Designing a minibinder against a Pseudomonas oxidase domain

An arginine on one of the target's helices stands out at this site, with several stretches of the starting binder gathered around it. The target is a Pseudomonas protein containing a pyridoxamine 5'-phosphate oxidase N-terminal domain, and the binder has 91 residues.

Target sequence: MLDLILAKVWSDLSIPVGGIPNPFRLMQLATVNTEGQPKVSTVVLRHADASTKSIIFYVDKRSAKLAEILAEPRVGITSVDPSGKRQLRVEGLGELLSDVSLLARHWEQARGRTQALFRHGRIPGEAISSPSTAYETHMDGFKNFALLAVHLRQIEWLDLTQDIHQRARFILQGDHWQAGWIAP

Starting binder: DDDDDDDDDDYDEFEELYGYFQLYVFYYYEKEDDDFTPKSVEKLLRKFLKLLGEDFDEFPKKVKKYLGMDLDEFYDYMLDKIEMILYLDNW

The two are predicted to dock like this:
Amino acid sequence: MLDLILAKVWSDLSIPVGGIPNPFRLMQLATVNTEGQPKVSTVVLRHADASTKSIIFYVDKRSAKLAEILAEPRVGITSVDPSGKRQLRVEGLGELLSDVSLLARHWEQARGRTQALFRHGRIPGEAISSPSTAYETHMDGFKNFALLAVHLRQIEWLDLTQDIHQRARFILQGDHWQAGWIAP
Amino acid sequence: DDDDDDDDDDYDEFEELYGYFQLYVFYYYEKEDDDFTPKSVEKLLRKFLKLLGEDFDEFPKKVKKYLGMDLDEFYDYMLDKIEMILYLDNW
């Protein structure tokens, strides 16, 4: 039972685009800044790989989020599916991926409006004199494009869709997941 | 009509459908360089409901009931929402 739940979690995270979407595509990422302050942002899940036990997000190299993860790689994530009755919680270690061919592949897959976000000349969160100033300059977006991997160390799964609610925890020990039921 | 006891279950079903549809539209929106219009959203709604085996003709009733808007308003509303999602990676 618990191994089927874990397989279902990875299956949900890996749903290809073009059909019914990944229910956990929007995730809330918690980081800690260099002053020890908690920060939270919503991120878009771009890739998941059960064999490497990792998930991938796009990040602007200029963003505070990246600097936070480089200083303190421990991160937390939560995601609730569209029904509101299923939830994932993840703890893991963030890593900035440096493989240029991997970066280029994801960059080409992003295309369109997503690529355009990285081409703005102003840093996300930068103070500006007026809103139009944000759009006055553009630059090579690929130079600002980064891949953030989160290497999962713990997964919690909550399911309220049935009369008996289920909550499970999976803790990575070596190369295997130790699974257990926990109280909802 | 407002006193229908199954309204909470129907609202939950609509909220789930809406949430999945929003993510579905976002995928196409984020990859597109050209204009993305209310007609683009309508085409995707028809495709999405077909994938789910849902009846397109029943959908406007749910939009009116739960969001208080007609389909033209809903398409504009969806365009606003998916633009917010686009900026999440940079927020």

That arginine is R113. All structures and binding outcomes here are computed predictions, not measurements. Each candidate makes one mutation in the reference, the best binder so far, which is initially the starting design.

1. Problem: Would F to N at position 26, in binder helix 1, bind better or worse than the reference? Solution: Worse, by prediction. F26 only grazes target R25 and V44, and the smaller, polar asparagine makes no lasting contact. Packing shifts elsewhere, with binder Y20 losing target P21 and binder L86 losing target L117, so the ring may help seat its neighbours.

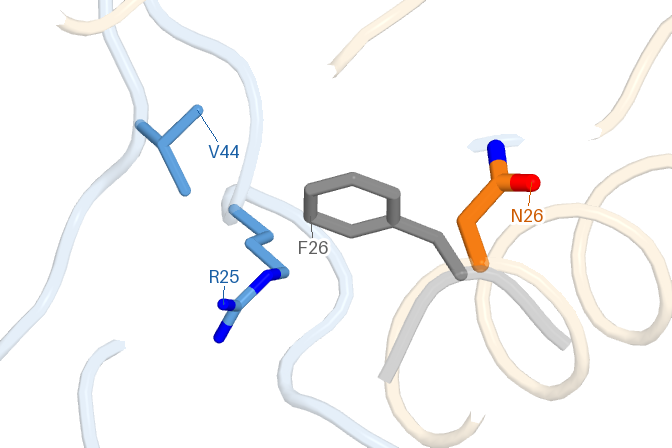
F to N at position 26 near target R25 and V44, with the old side chain gray, the new one orange and target residues blue. Dashes in these pictures mark polar contacts in a single prediction; the text follows the consensus of the predictions, so the two can differ.

2. Problem: How would Y to L at position 29, in helix 1, change the interaction? Solution: It is predicted to weaken it greatly. Y29 lies against target R113 and shares a hydrogen bond with it involving the backbone, whereas leucine hardly reaches it. Binder K31 also loses its hydrogen bond to target Q109, and new packing by binder F26 and F36 does not compensate. A flat aromatic ring probably suits the arginine better than a branched chain.

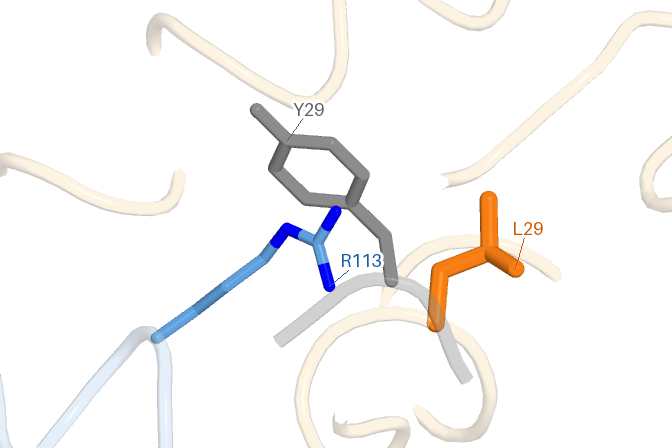
Y to L at position 29, with target R113.

3. Problem: Up, down or flat: how does E to D at position 30, in helix 1, affect binding? Solution: Sharply down, in the model. E30 forms salt bridges with target R25 and R46, and hydrogen bonds with R113 and T114. Aspartate keeps R46 and a bond to T114, but loses R25 and the backbone-to-backbone bonds, while binder Y29 loses its bond to R113. Being one carbon shorter, it apparently cannot span both arginines.

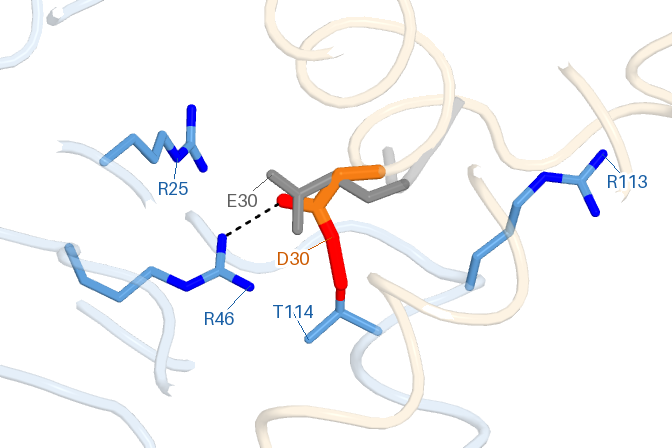
E to D at position 30, with target R25, R46, R113 and T114.

4. Problem: Does D to Q at position 89, in binder helix 4, outperform the reference? Solution: Yes, it is predicted to. D89 touches target V44 and forms a salt bridge with R46. Glutamine keeps V44, trades the bridge for a hydrogen bond, and adds packing on L117 and a backbone-mediated hydrogen bond with K65. Binder F26 also settles against V44. A longer, neutral side chain seems to suit this partly hydrophobic patch, and this candidate becomes the reference.

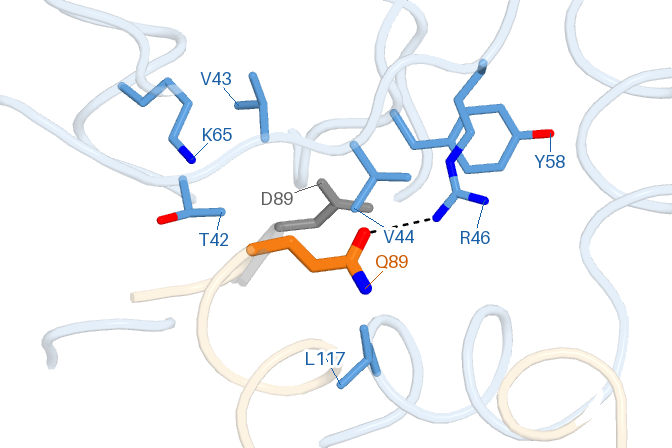
D to Q at position 89, with target residues including V44, R46, K65 and L117.

5. Problem: Would Y to H at position 24, in helix 1, bind better or worse? Solution: The prediction is worse. Y24 rests on G19 and P21 of a target loop, and histidine only brushes them. Glycine and proline offer surfaces that a broad ring can cover, which likely favors the larger tyrosine.

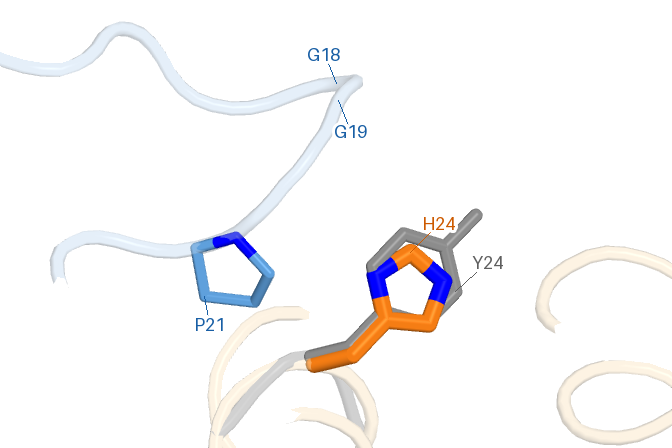
Y to H at position 24, with target G18, G19 and P21.

6. Problem: How would E to K at position 16, in helix 1, change the interaction? Solution: The model suggests little change, so the reference stays. E16 packs against target P82 and S83 but sits near the like charge of D81. Lysine removes that repulsion and keeps only S83, so gain and loss may cancel.

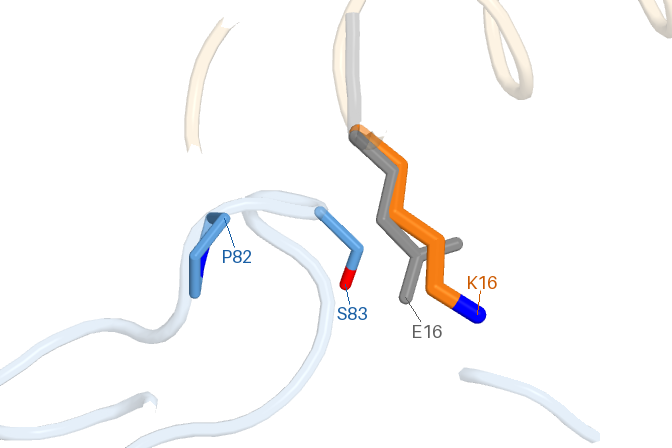
E to K at position 16, with target P82 and S83.

7. Problem: Up, down or flat for E to F at position 16? Solution: Down, as computed. Phenylalanine also removes the repulsion, but holds neither target P82 nor S83. Binder Y24 loses target G19, although binder Y20 and E30 gain hydrogen bonds. Glutamate and lysine both reach S83, suggesting that a flexible polar chain fits here better than a rigid ring.

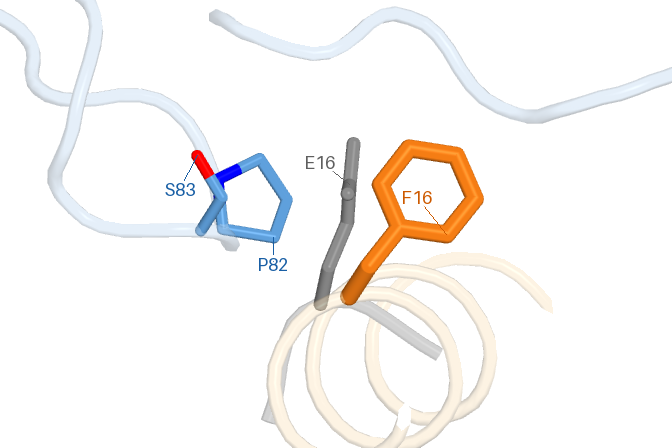
E to F at position 16, with target P82 and S83.

8. Problem: Does Y to D at position 27, in helix 1, outperform the reference? Solution: Yes, according to the prediction. Y27 packs against target V17 and G18. Aspartate gives up G18, keeps V17 and forms a salt bridge with R25, against which binder L23 now packs too. Pairing with that positive charge appears to be worth more than the ring. The new reference carries both D27 and Q89.

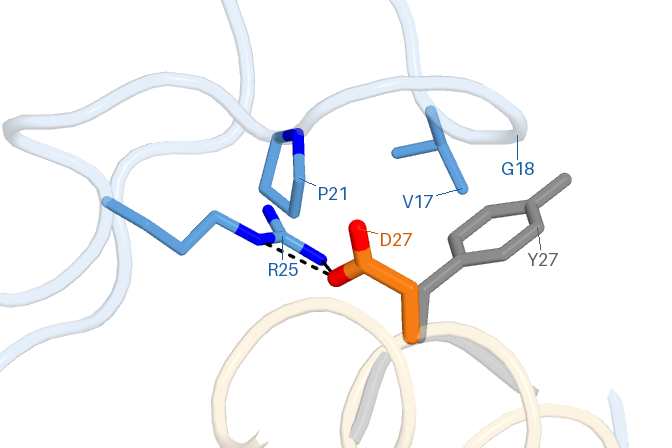
Y to D at position 27, with target V17, G18, P21 and R25.

9. Problem: Would L to M at position 67, in binder helix 3, bind better or worse? Solution: Neither; predicted binding is about the same, and L67 stays. Both side chains are hydrophobic, and neither maintains contact with the target.

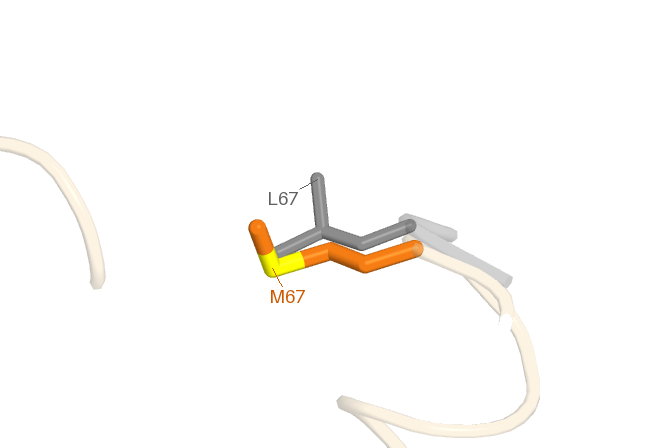
L to M at position 67, with no target residue close enough to be drawn.

10. Problem: How would E to D at position 30 change the interaction, now that D27 and Q89 are present? Solution: It is expected to weaken it. This time aspartate retains the hydrogen bonds to target R113 and T114 as well as the R46 salt bridge, but again loses R25. The penalty is smaller than before, yet that recurring loss suggests glutamate's reach matters even with binder D27 nearby.

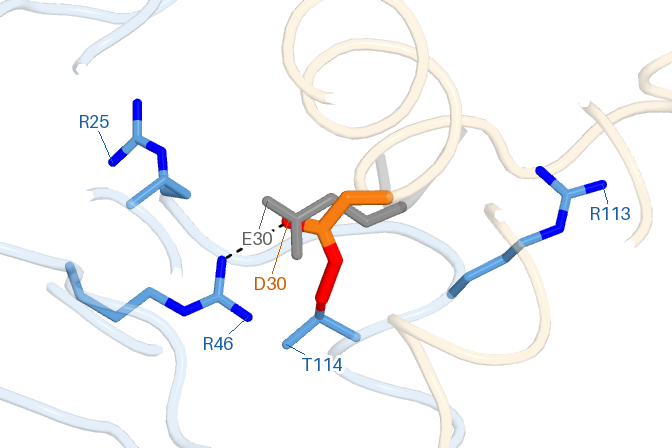
E to D at position 30, with target R25, R46, R113 and T114.

11. Problem: Up, down or flat for N to I at position 90, in helix 4? Solution: Flat, by prediction, so N90 remains. In the reference, the asparagine only skims target D60, L117 and P124. Isoleucine packs against L117, but this hydrophobic contact at the binder's tip seems to add little.

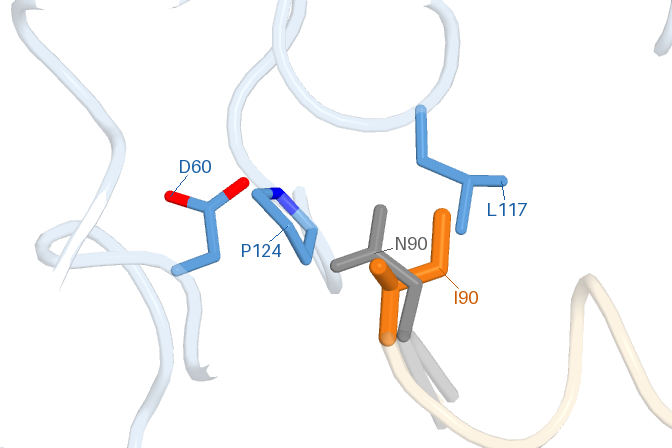
N to I at position 90, with target D60, L117 and P124.

12. Problem: Does L to M at position 88, in helix 4, outperform the reference? Solution: No, they are predicted to perform alike, and the reference stands. Leucine and methionine, similar in bulk, both rest against T42 on a target strand.

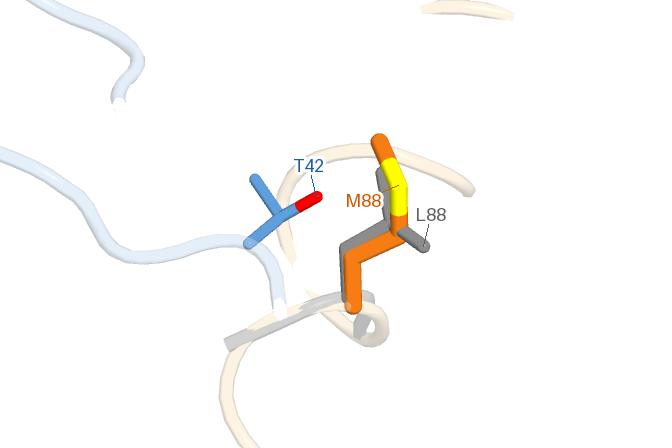
L to M at position 88, with target T42.

13. Problem: Would E to S at position 32, in the loop after helix 1, bind better or worse? Solution: Neither, in the model, so E32 is kept. Glutamate has a backbone-mediated hydrogen bond with target R113. Serine preserves it and adds one between the two backbones. The contact probably depends more on the main chain than on the charge.

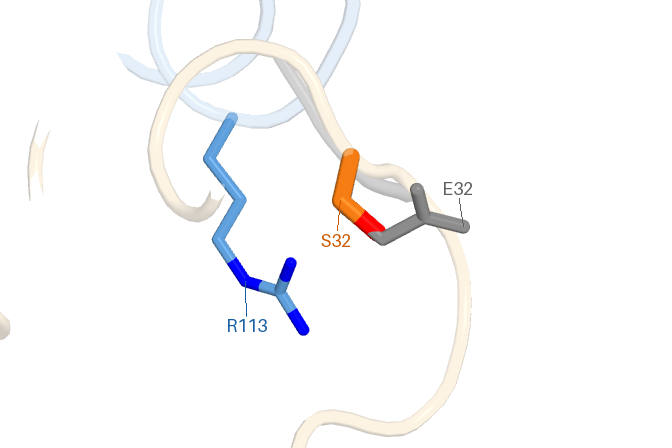
E to S at position 32, with target R113.

14. Problem: How would L to T at position 88 change the interaction? Solution: It is not expected to change it, and L88 stays. The smaller, more polar threonine still packs against target T42, and binder W91 gains a backbone-mediated hydrogen bond with target K65. Since three different side chains serve equally, this contact looks undemanding.

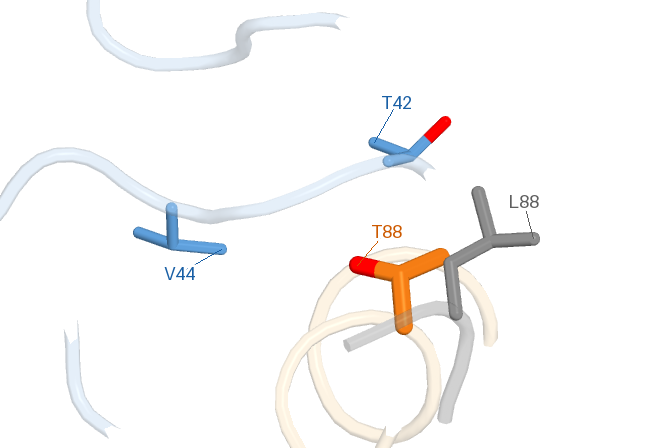
L to T at position 88, with target T42 and V44.

15. Problem: Up, down or flat for Y to D at position 20, in helix 1? Solution: Far down, as modelled. Binder Y20 spans two target loops, touching I20, P21, P23 and P82. Aspartate holds only P21, and binder Y24 loses its own contact with that proline. The same exchange helps at position 27, where it finds an arginine partner, but here it likely leaves a small charged group facing nonpolar surface.

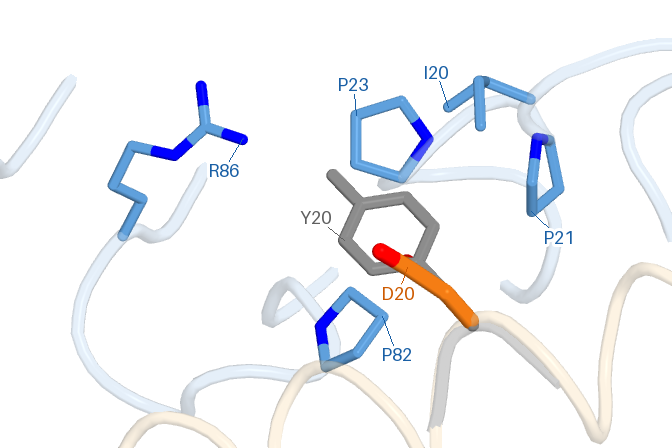
Y to D at position 20, with target I20, P21, P23, P82 and R86.

16. Problem: Does E to G at position 15, in helix 1, outperform the reference? Solution: No, their computed binding is similar, and the reference is unchanged. Glutamate and glycine both merely graze target P82, so removing the side chain appears to cost the interface little.

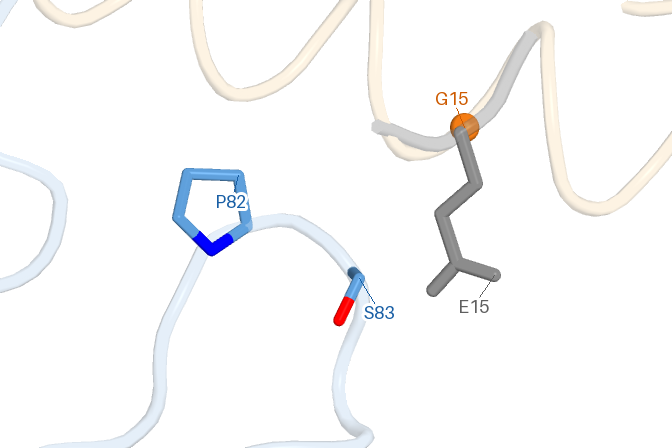
E to G at position 15, with target P82 and S83.

17. Problem: Would E to M at position 15 bind better or worse? Solution: Neither; the prediction is about level, and E15 stays. Methionine gets no firmer hold on target P82 than glutamate does. Acidic, absent and hydrophobic side chains fare alike, as befits a position on the rim.

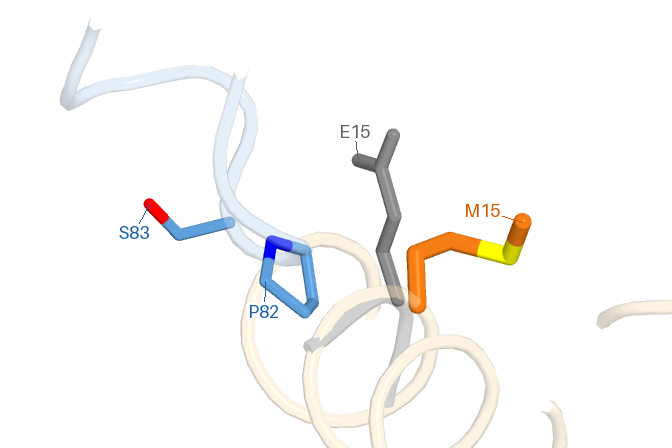
E to M at position 15, with target P82 and S83.

The best design is the eighth candidate, carrying D to Q at position 89 and Y to D at position 27. It is predicted to bind far better than the start, with a confidently modelled interface.

Final binder: DDDDDDDDDDYDEFEELYGYFQLYVFDYYEKEDDDFTPKSVEKLLRKFLKLLGEDFDEFPKKVKKYLGMDLDEFYDYMLDKIEMILYLQNW

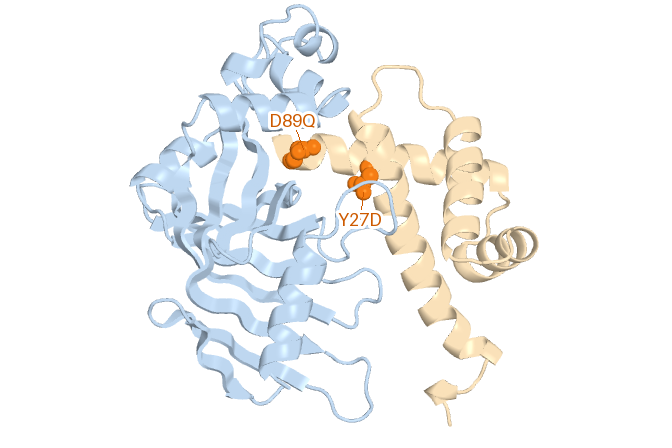
The final complex, with the target pale blue, the binder pale orange and the side chains that differ from the start as orange spheres.

What does this target want from a binder? The predictions favor aromatic rings at binder positions 20 and 24, over the target's proline-rich loop, and at 29, against R113. They favor acids facing the target's arginines: aspartate at 27 for R25, and the longer glutamate at 30 for both R25 and R46. Near target V44, they favor phenylalanine at 26 and glutamine at 89. Binder positions 15, 32, 67, 88 and 90 tolerate the substitutions tried. The changes they disfavor are shortening E30, placing a phenylalanine at 16, and replacing the rings at 20, 24, 26 or 29 with smaller side chains.